The target was GTP cyclohydrolase from Burkholderiaceae.

Target sequence: MLHIVISSYTPRSAELDARMPEHLAFLETYHRAGCFLLSGSKSTCDGGIVIAQTRTREELVEIMERDPLRRLGLLDYEIMGFAPNRRALALTEELFLSKGKMAQVLEHA

Starting nanobody, numbered sequentially: QVQLQESGGGLVQAGGSLRLSCAVSGITVSSAFMYWYRQAPGKQRELVAIILTSGTTGYADSAKGRFTISRDNTKNTVYLQMDNLKPEDTAVYYCNADRRTGSYWGQGTQVTVSS

In silico complex, binder last:
């Protein structure tokens, strides 16, 4: 099971701008751990999108609640799960078929 | 009062193994996300491994296949088993506990891998 996280920031403020580096470090941590497969800015530039691989939706909620922007009330998010039934040939099957031990089986090239 | 104390570091030859321990008091290790980070001289601190409250583990690319994070809830301790050590693994290794309400760090343990 993969999950899409769609996040939205509060309106721009000095506090949001000052805390953005901590948010980016949070994303990097979970990318390096293999929990976040892909992330980027929304085209509207008012939040982000993460493709995450966790055992359960509840596990992903626990991760997202540790986001520094979320802890400060500067970010809200929604999660939708999906089954990755189809993929481009360039993506490895292990990225979309892993169960419960996603970081141990993921290989980055 | 939450305290994390790392131990088990030392000098080891390349190809060798070490097991680091992080003894935790003041919180239950299963109630927090537990991390191992490392910092080499002149470099930024980087993630090595994480174990979530659920027991799910994650590893940085540099650690995959060589390092294993685990926890023992009866001893309230987190471990990092490091196998096939390389000179590039030389760093101070830090334990971190991250709860929704706050984050706690140990003082670190030195690992030195000689060629």
């Amino acid at each position: 099971m993969l999950h899409i996280v769609i996040s939205s920031y509060t309106p721009r403020s000095a506090e949001l701008d000052a805390r953005m580096p901590e948010h980016l470090a949070f994303l990097e941590t979970y990318h390096r751990a293999g929990c976040f497969l892909l992330s980027g800015s929304k085209s509207t530039c008012d939040g982000g999108i993460v493709i995450a691989q966790t055992r359960t939706r509840e596990e992903l909620v626990e991760i997202m609640e540790r986001d520094p922007l979320r802890r400060l009330g500067l970010l809200d998010y929604e999660i939708m799960g999906f089954a990755p039934n189809r993929r481009a040939l360039a993506l490895t099957e292990e990225l979309f078929l892993s169960k419960g031990k996603m970081a141990q089986v993921l290989e980055h090239a | 009062q939450v305290q994390l104390q790392e131990s088990g570091g030392g000098l080891v030859q390349a190809g060798g193994s070490l097991r680091l321990s992080c003894a935790v008091s003041g919180i239950t290790v299963s109630s927090a996300f537990m991390y191992w980070y490392r910092q080499a001289p002149g470099k930024q601190r980087e993630l090595v491994a994480i174990i979530l409250t659920s027991g799910t583990t994650g590893y940085a690319d540099s650690a995959k296949g060589r390092f294993t994070i685990s926890r023992d809830n009866t001893k309230n301790t987190v471990y990092l088993q490091m196998d096939n050590l390389k000179p590039e693994d030389t760093a101070v290794y830090y334990c971190n506990a991250d709860r929704r309400t706050g984050s706690y760090w140990g003082q670190g343990t030195q690992v030195t891998v000689s060629s």

All structures and binding effects were predicted computationally, and none was measured.

## Design 1: L52I and S103R

In the binder's CDR2, L52 lay against target E59 and I63, while S103 in CDR3 had no steady contact. Judged against the starting design, L52I with S103R conferred improved predicted binding, and this design became the current lead. The pose shifted, with I52 keeping only the E59 contact and R103 grazing target R71. Neither edit could be credited separately.

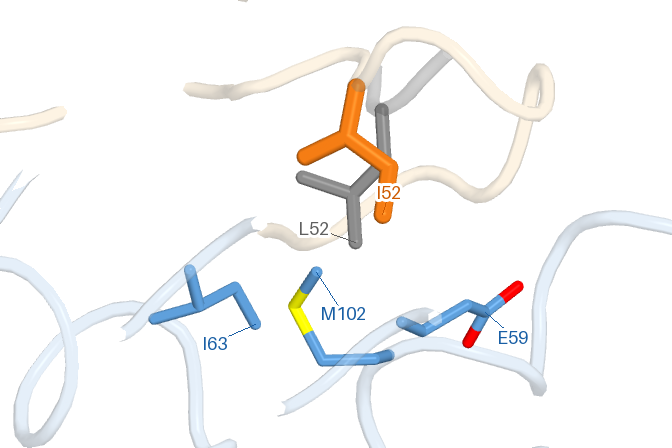
L52I with target E59, I63 and M102, showing the old side chain in gray, the new one in orange and target residues in blue. Each close-up shows one of several predicted models, with close polar atoms joined by dashes; the text goes by what most predictions agree on, which may be fewer bonds.

## Design 2: S54H

Binder S54 in CDR2 hydrogen-bonded to target E59. The S54H change seemed to hurt predicted binding severely and was dropped. The complex could not be modelled reliably. A bulky imidazole probably could not reproduce the close hydrogen bond of a small hydroxyl.

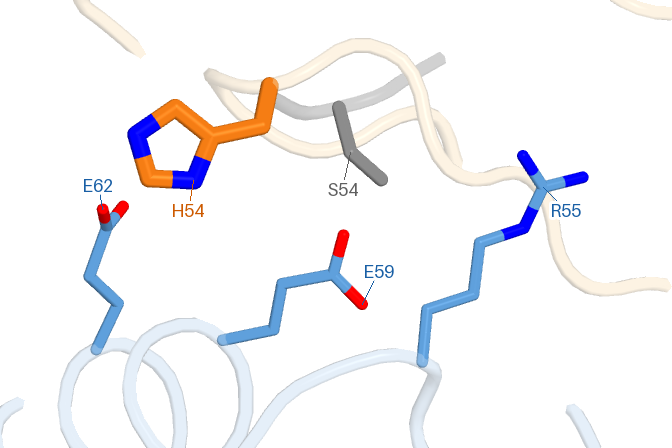
S54H with target R55, E59 and E62.

## Design 3: F33I and R100Q

Binder F33 in CDR1 rested against target Y30, E62, I63 and R66. Binder R100 in CDR3 formed a salt bridge with target E62, touched E65, sat near the like-charged R66 and made a backbone hydrogen bond to R71. The F33I/R100Q variant's affinity was estimated to be lower than that of the current lead, which was kept.

I33 reached only E62 and R66, and Q100 made only glancing contacts. Binder T53 gained hydrogen bonds to target E62, and I50 met target A33, but these apparently did not replace the lost ring and charge.

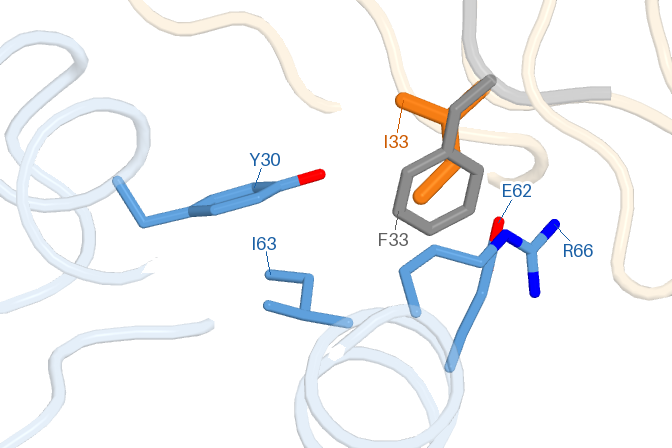
F33I with target Y30, E62, I63 and R66.

## Design 4: Y35K and G55R

Binder Y35 in CDR1 touched target T29 and hydrogen-bonded to Y30, while binder G55 in CDR2 had no steady partner. Predicted affinity with Y35K and G55R fell far below the current lead's, and both were discarded. No dependable binding geometry emerged. Added positive charge may have been unwelcome on this arginine-bearing surface, although either edit could have been responsible.

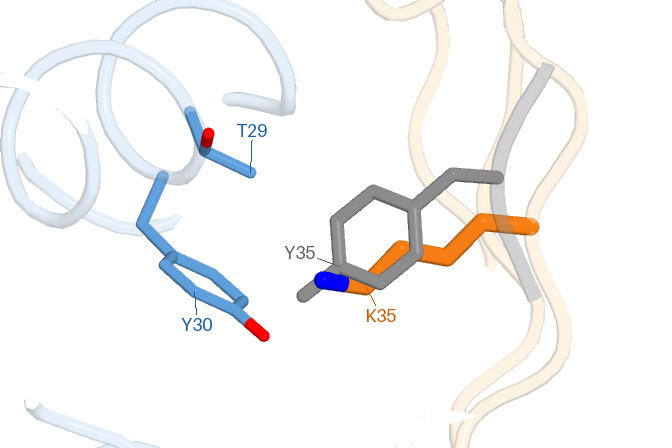
Y35K with target T29 and Y30.

## Design 5: F33I

This edit alone replaced the binder ring that spanned target Y30, E62, I63 and R66. Judged against the current lead, F33I conferred diminished predicted binding and was not kept. I33 touched only R66, and binder R100 lost its hold on target E62 and E65. The broad ring probably both filled this helical site and helped position CDR3.

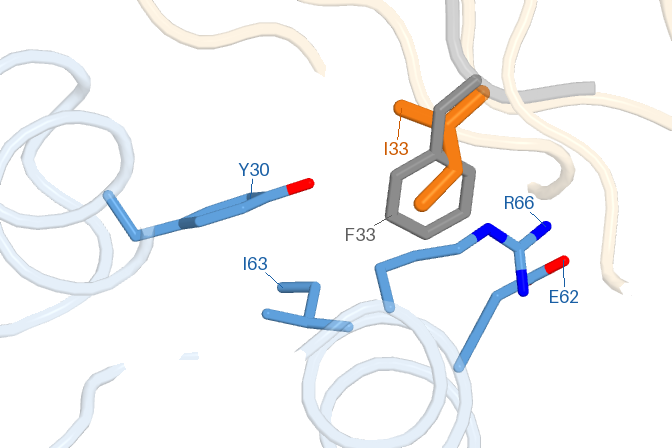
F33I with target Y30, E62, I63 and R66.

## Design 6: I50P

Binder I50, at the start of CDR2, leaned on target Y30. The I50P change appeared highly damaging to predicted binding and was rejected. The binder's placement became uncertain. Proline lacks a backbone NH and restricts backbone angles, so it may have distorted the strand supporting CDR2.

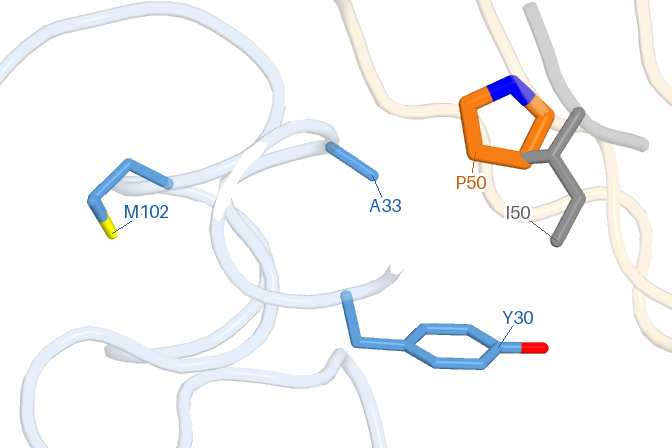
I50P with target Y30, A33 and M102.

## Design 7: Y59K and G102S

Binder Y59 in CDR2 brushed target R32 and A33, and binder G102 in CDR3 brushed target R71. The Y59K/G102S variant's affinity was estimated to be close to that of the current lead, which stayed in place.

K59 formed a backbone-to-backbone hydrogen bond with target A33, while S102 had no steady contact. Binder D98 gained a salt bridge to target R66, and R99 lost its backbone hydrogen bond to target R71. These changes may have offset each other.

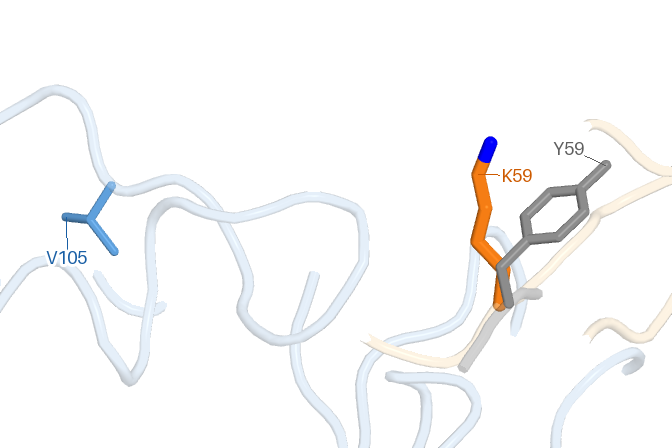
Y59K with target V105.

## Design 8: T56I and G102F

Binder T56 in CDR2 hydrogen-bonded to target E59 and touched target M102, while binder G102 lay at the edge of target R71. With T56I and G102F, predicted affinity was greatly diminished, and the current lead was retained. No reliable complex was obtained. Losing the threonine hydroxyl was a plausible cause, but crowding by the phenylalanine could not be excluded.

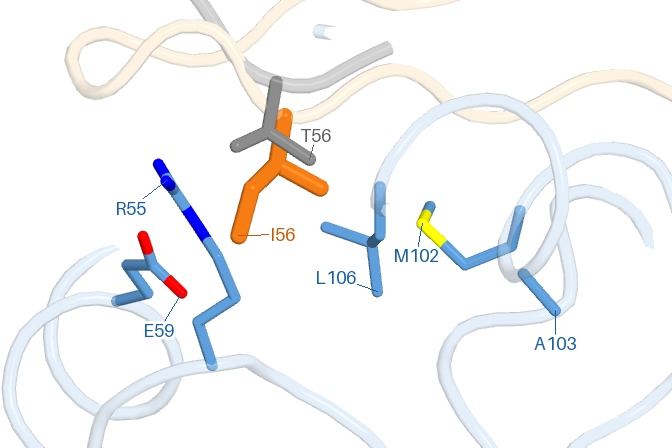
T56I with target R55, E59, M102, A103 and L106.

## Design 9: Y35E

This edit replaced the binder tyrosine that touched target T29 and hydrogen-bonded to Y30. Judged against the current lead, Y35E conferred improved predicted binding and was carried forward. E35 only skimmed Y30, while binder framework residue E46 gained packing against target R32. The contacts did not readily explain the gain, although negative charge may have suited the target's arginines.

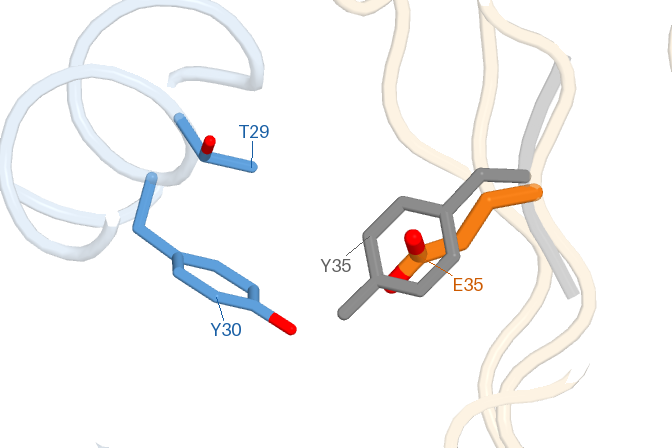
Y35E with target T29 and Y30.

## Design 10: I52V and R103G

Binder I52 now nestled against target E59 and M102, and binder R103 lightly touched target R71. Together, I52V and R103G seemed to hurt predicted binding badly, and neither was kept. The model found no convincing arrangement. Valine may have been too short for the site, or glycine may have loosened CDR3.

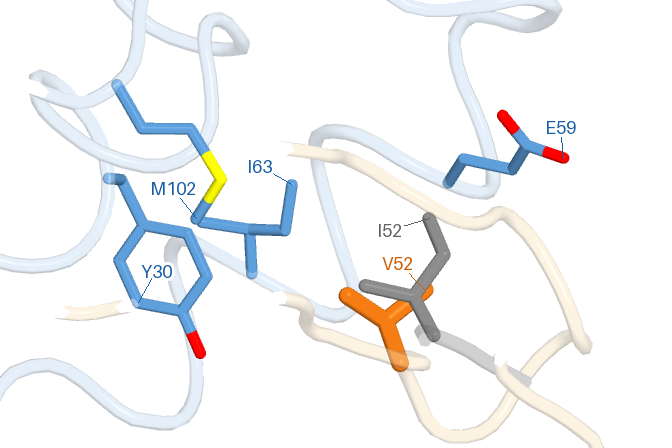
I52V with target Y30, E59, I63 and M102.

## Design 11: F33I

F33I was applied to the current lead carrying E35, in which binder F33 still contacted target Y30, E62, I63 and R66. The variant's affinity was estimated to be far lower than the current lead's, and F33 was retained. This time no trustworthy pose remained. With the neighboring Y35 ring gone, the interface may have depended more heavily on F33.

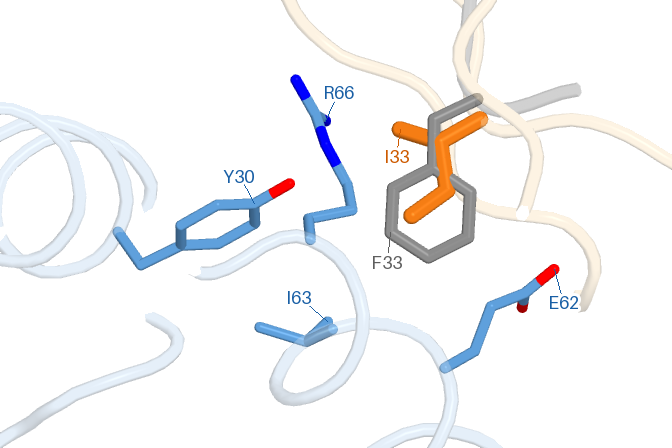
F33I with target Y30, E62, I63 and R66.

## Design 12: R103S

R103S restored the binder's original serine in place of an arginine that only grazed target R71. Predicted affinity was diminished relative to the current lead, so R103 stayed. S103 made no steady contact. The result suggested that R103 had contributed to the gain in design 1, although its marginal contact did not explain how.

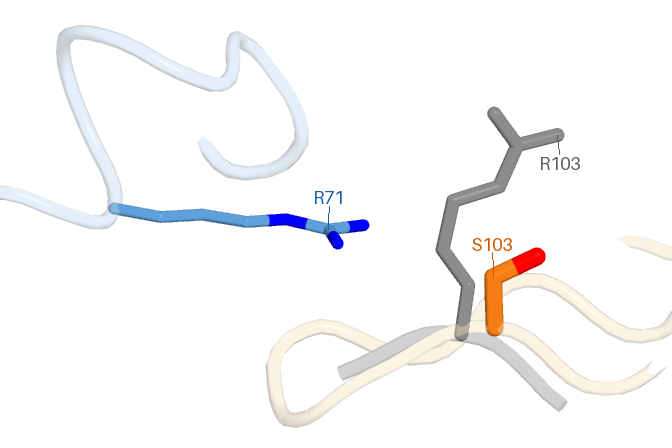
R103S with target R71.

## Design 13: R100Q

Binder R100 paired with target E62 and lay along E65, close to R66. Judged against the current lead, R100Q alone conferred weaker predicted binding and was set aside. Q100 made a backbone hydrogen bond to target R71, and binder T53 gained a hydrogen bond to target E62. The lost salt bridge probably outweighed these gains and any relief of repulsion from R66.

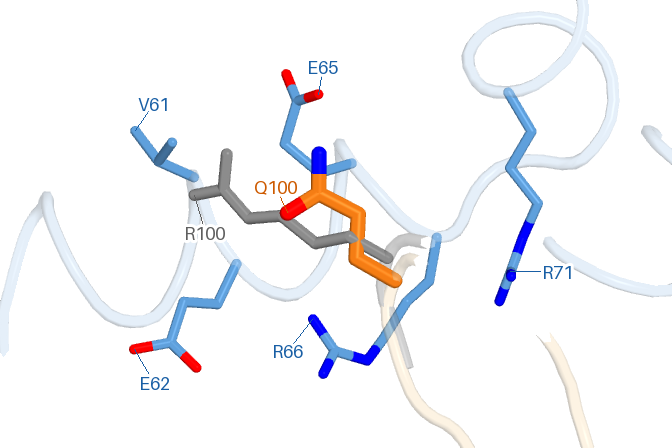
R100Q with target V61, E62, E65, R66 and R71.

## Design 14: G102D

Binder G102 had only slight contact with target R71. The G102D change seemed to do little to predicted binding and was not adopted. D102 remained at the fringe of R71 without forming a salt bridge, and binder T56 gained a hydrogen bond to target R55. The position was probably too peripheral for the charge to matter.

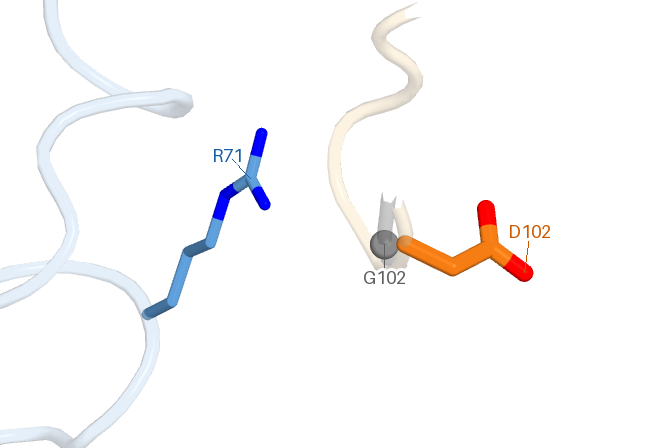
G102D with target R71.

## Design 15: I52N

Binder I52 sat against target E59 and M102. The I52N variant's affinity was estimated to be much lower than that of the current lead, which was unchanged. The variant could not be placed with confidence. A short polar amide was probably a poor substitute for hydrophobic packing, consistent with the loss seen in the valine-containing design.

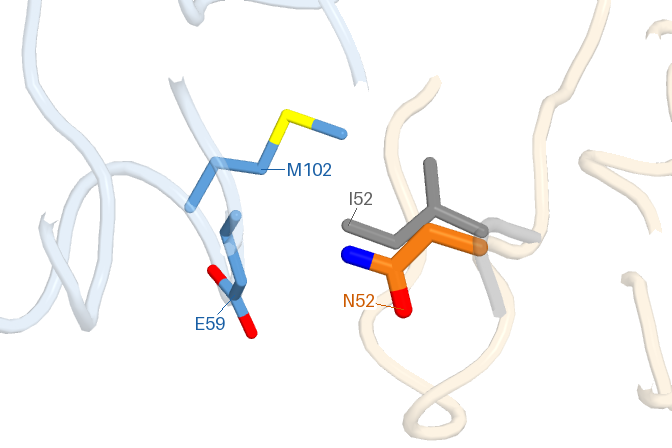
I52N, laid onto the earlier design's pose, with target E59 and M102.

## Design 16: G58F

Binder G58 in CDR2 made only faint contact with target A33 and M102. With G58F, predicted affinity improved over the current lead, and the edit was kept. F58 settled against target A33, C35 and I63. Binder E46 lost its salt bridge and packing with target R32, and T56 lost contact with target M102. Filling a nonpolar patch that glycine had left open probably outweighed these losses.

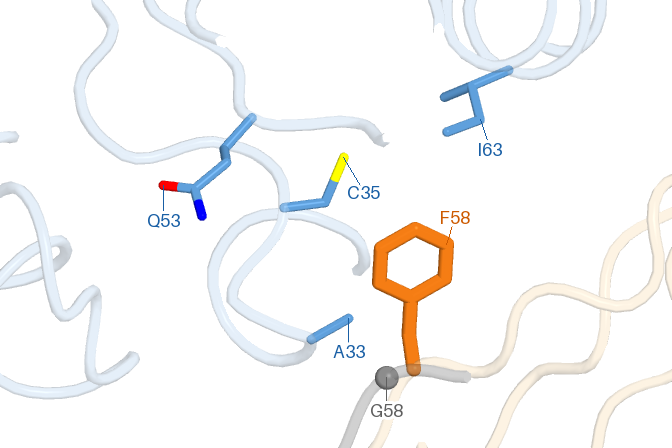
G58F with target A33, C35, Q53 and I63.

## Overall result

Design 16 was the best overall, carrying Y35E, L52I, G58F and S103R. Its predicted binding was far better than that of the starting design, and its interface was modelled with moderate confidence.

Final sequence: QVQLQESGGGLVQAGGSLRLSCAVSGITVSSAFMEWYRQAPGKQRELVAIIITSGTTFYADSAKGRFTISRDNTKNTVYLQMDNLKPEDTAVYYCNADRRTGRYWGQGTQVTVSS

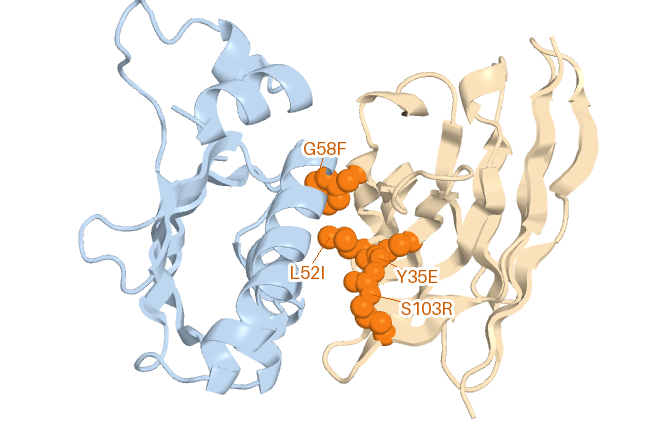
The final complex, with the target in pale blue, the binder in pale orange and side chains that differ from the start as orange spheres.

## What the predictions favored

The predictions favored nonpolar packing against the target's helices. Binder F33 supplied an aromatic ring against target E62, I63 and R66, and F58 supplied another against A33, C35 and I63. Aliphatic side chains completed this surface, with binder I50 on target Y30, I52 on E59 and the untested L47 on T29 and A33.

Target E59 appeared to prefer small hydroxyl donors at binder positions 54 and 56. In CDR3, complementary charges paired binder R100 with target E62 and the untested D98 with target R71. Binder E35 and R103 were also favored, for reasons their contacts did not reveal, whereas position 102 tolerated aspartate without benefit.

Among single edits to the binder, the predictions argued against isoleucine at 33, proline at 50, asparagine at 52, histidine at 54, glutamine at 100 and serine at 103. Y35K with G55R, T56I with G102F, and I52V with R103G were strongly disfavored, but were tested only as pairs.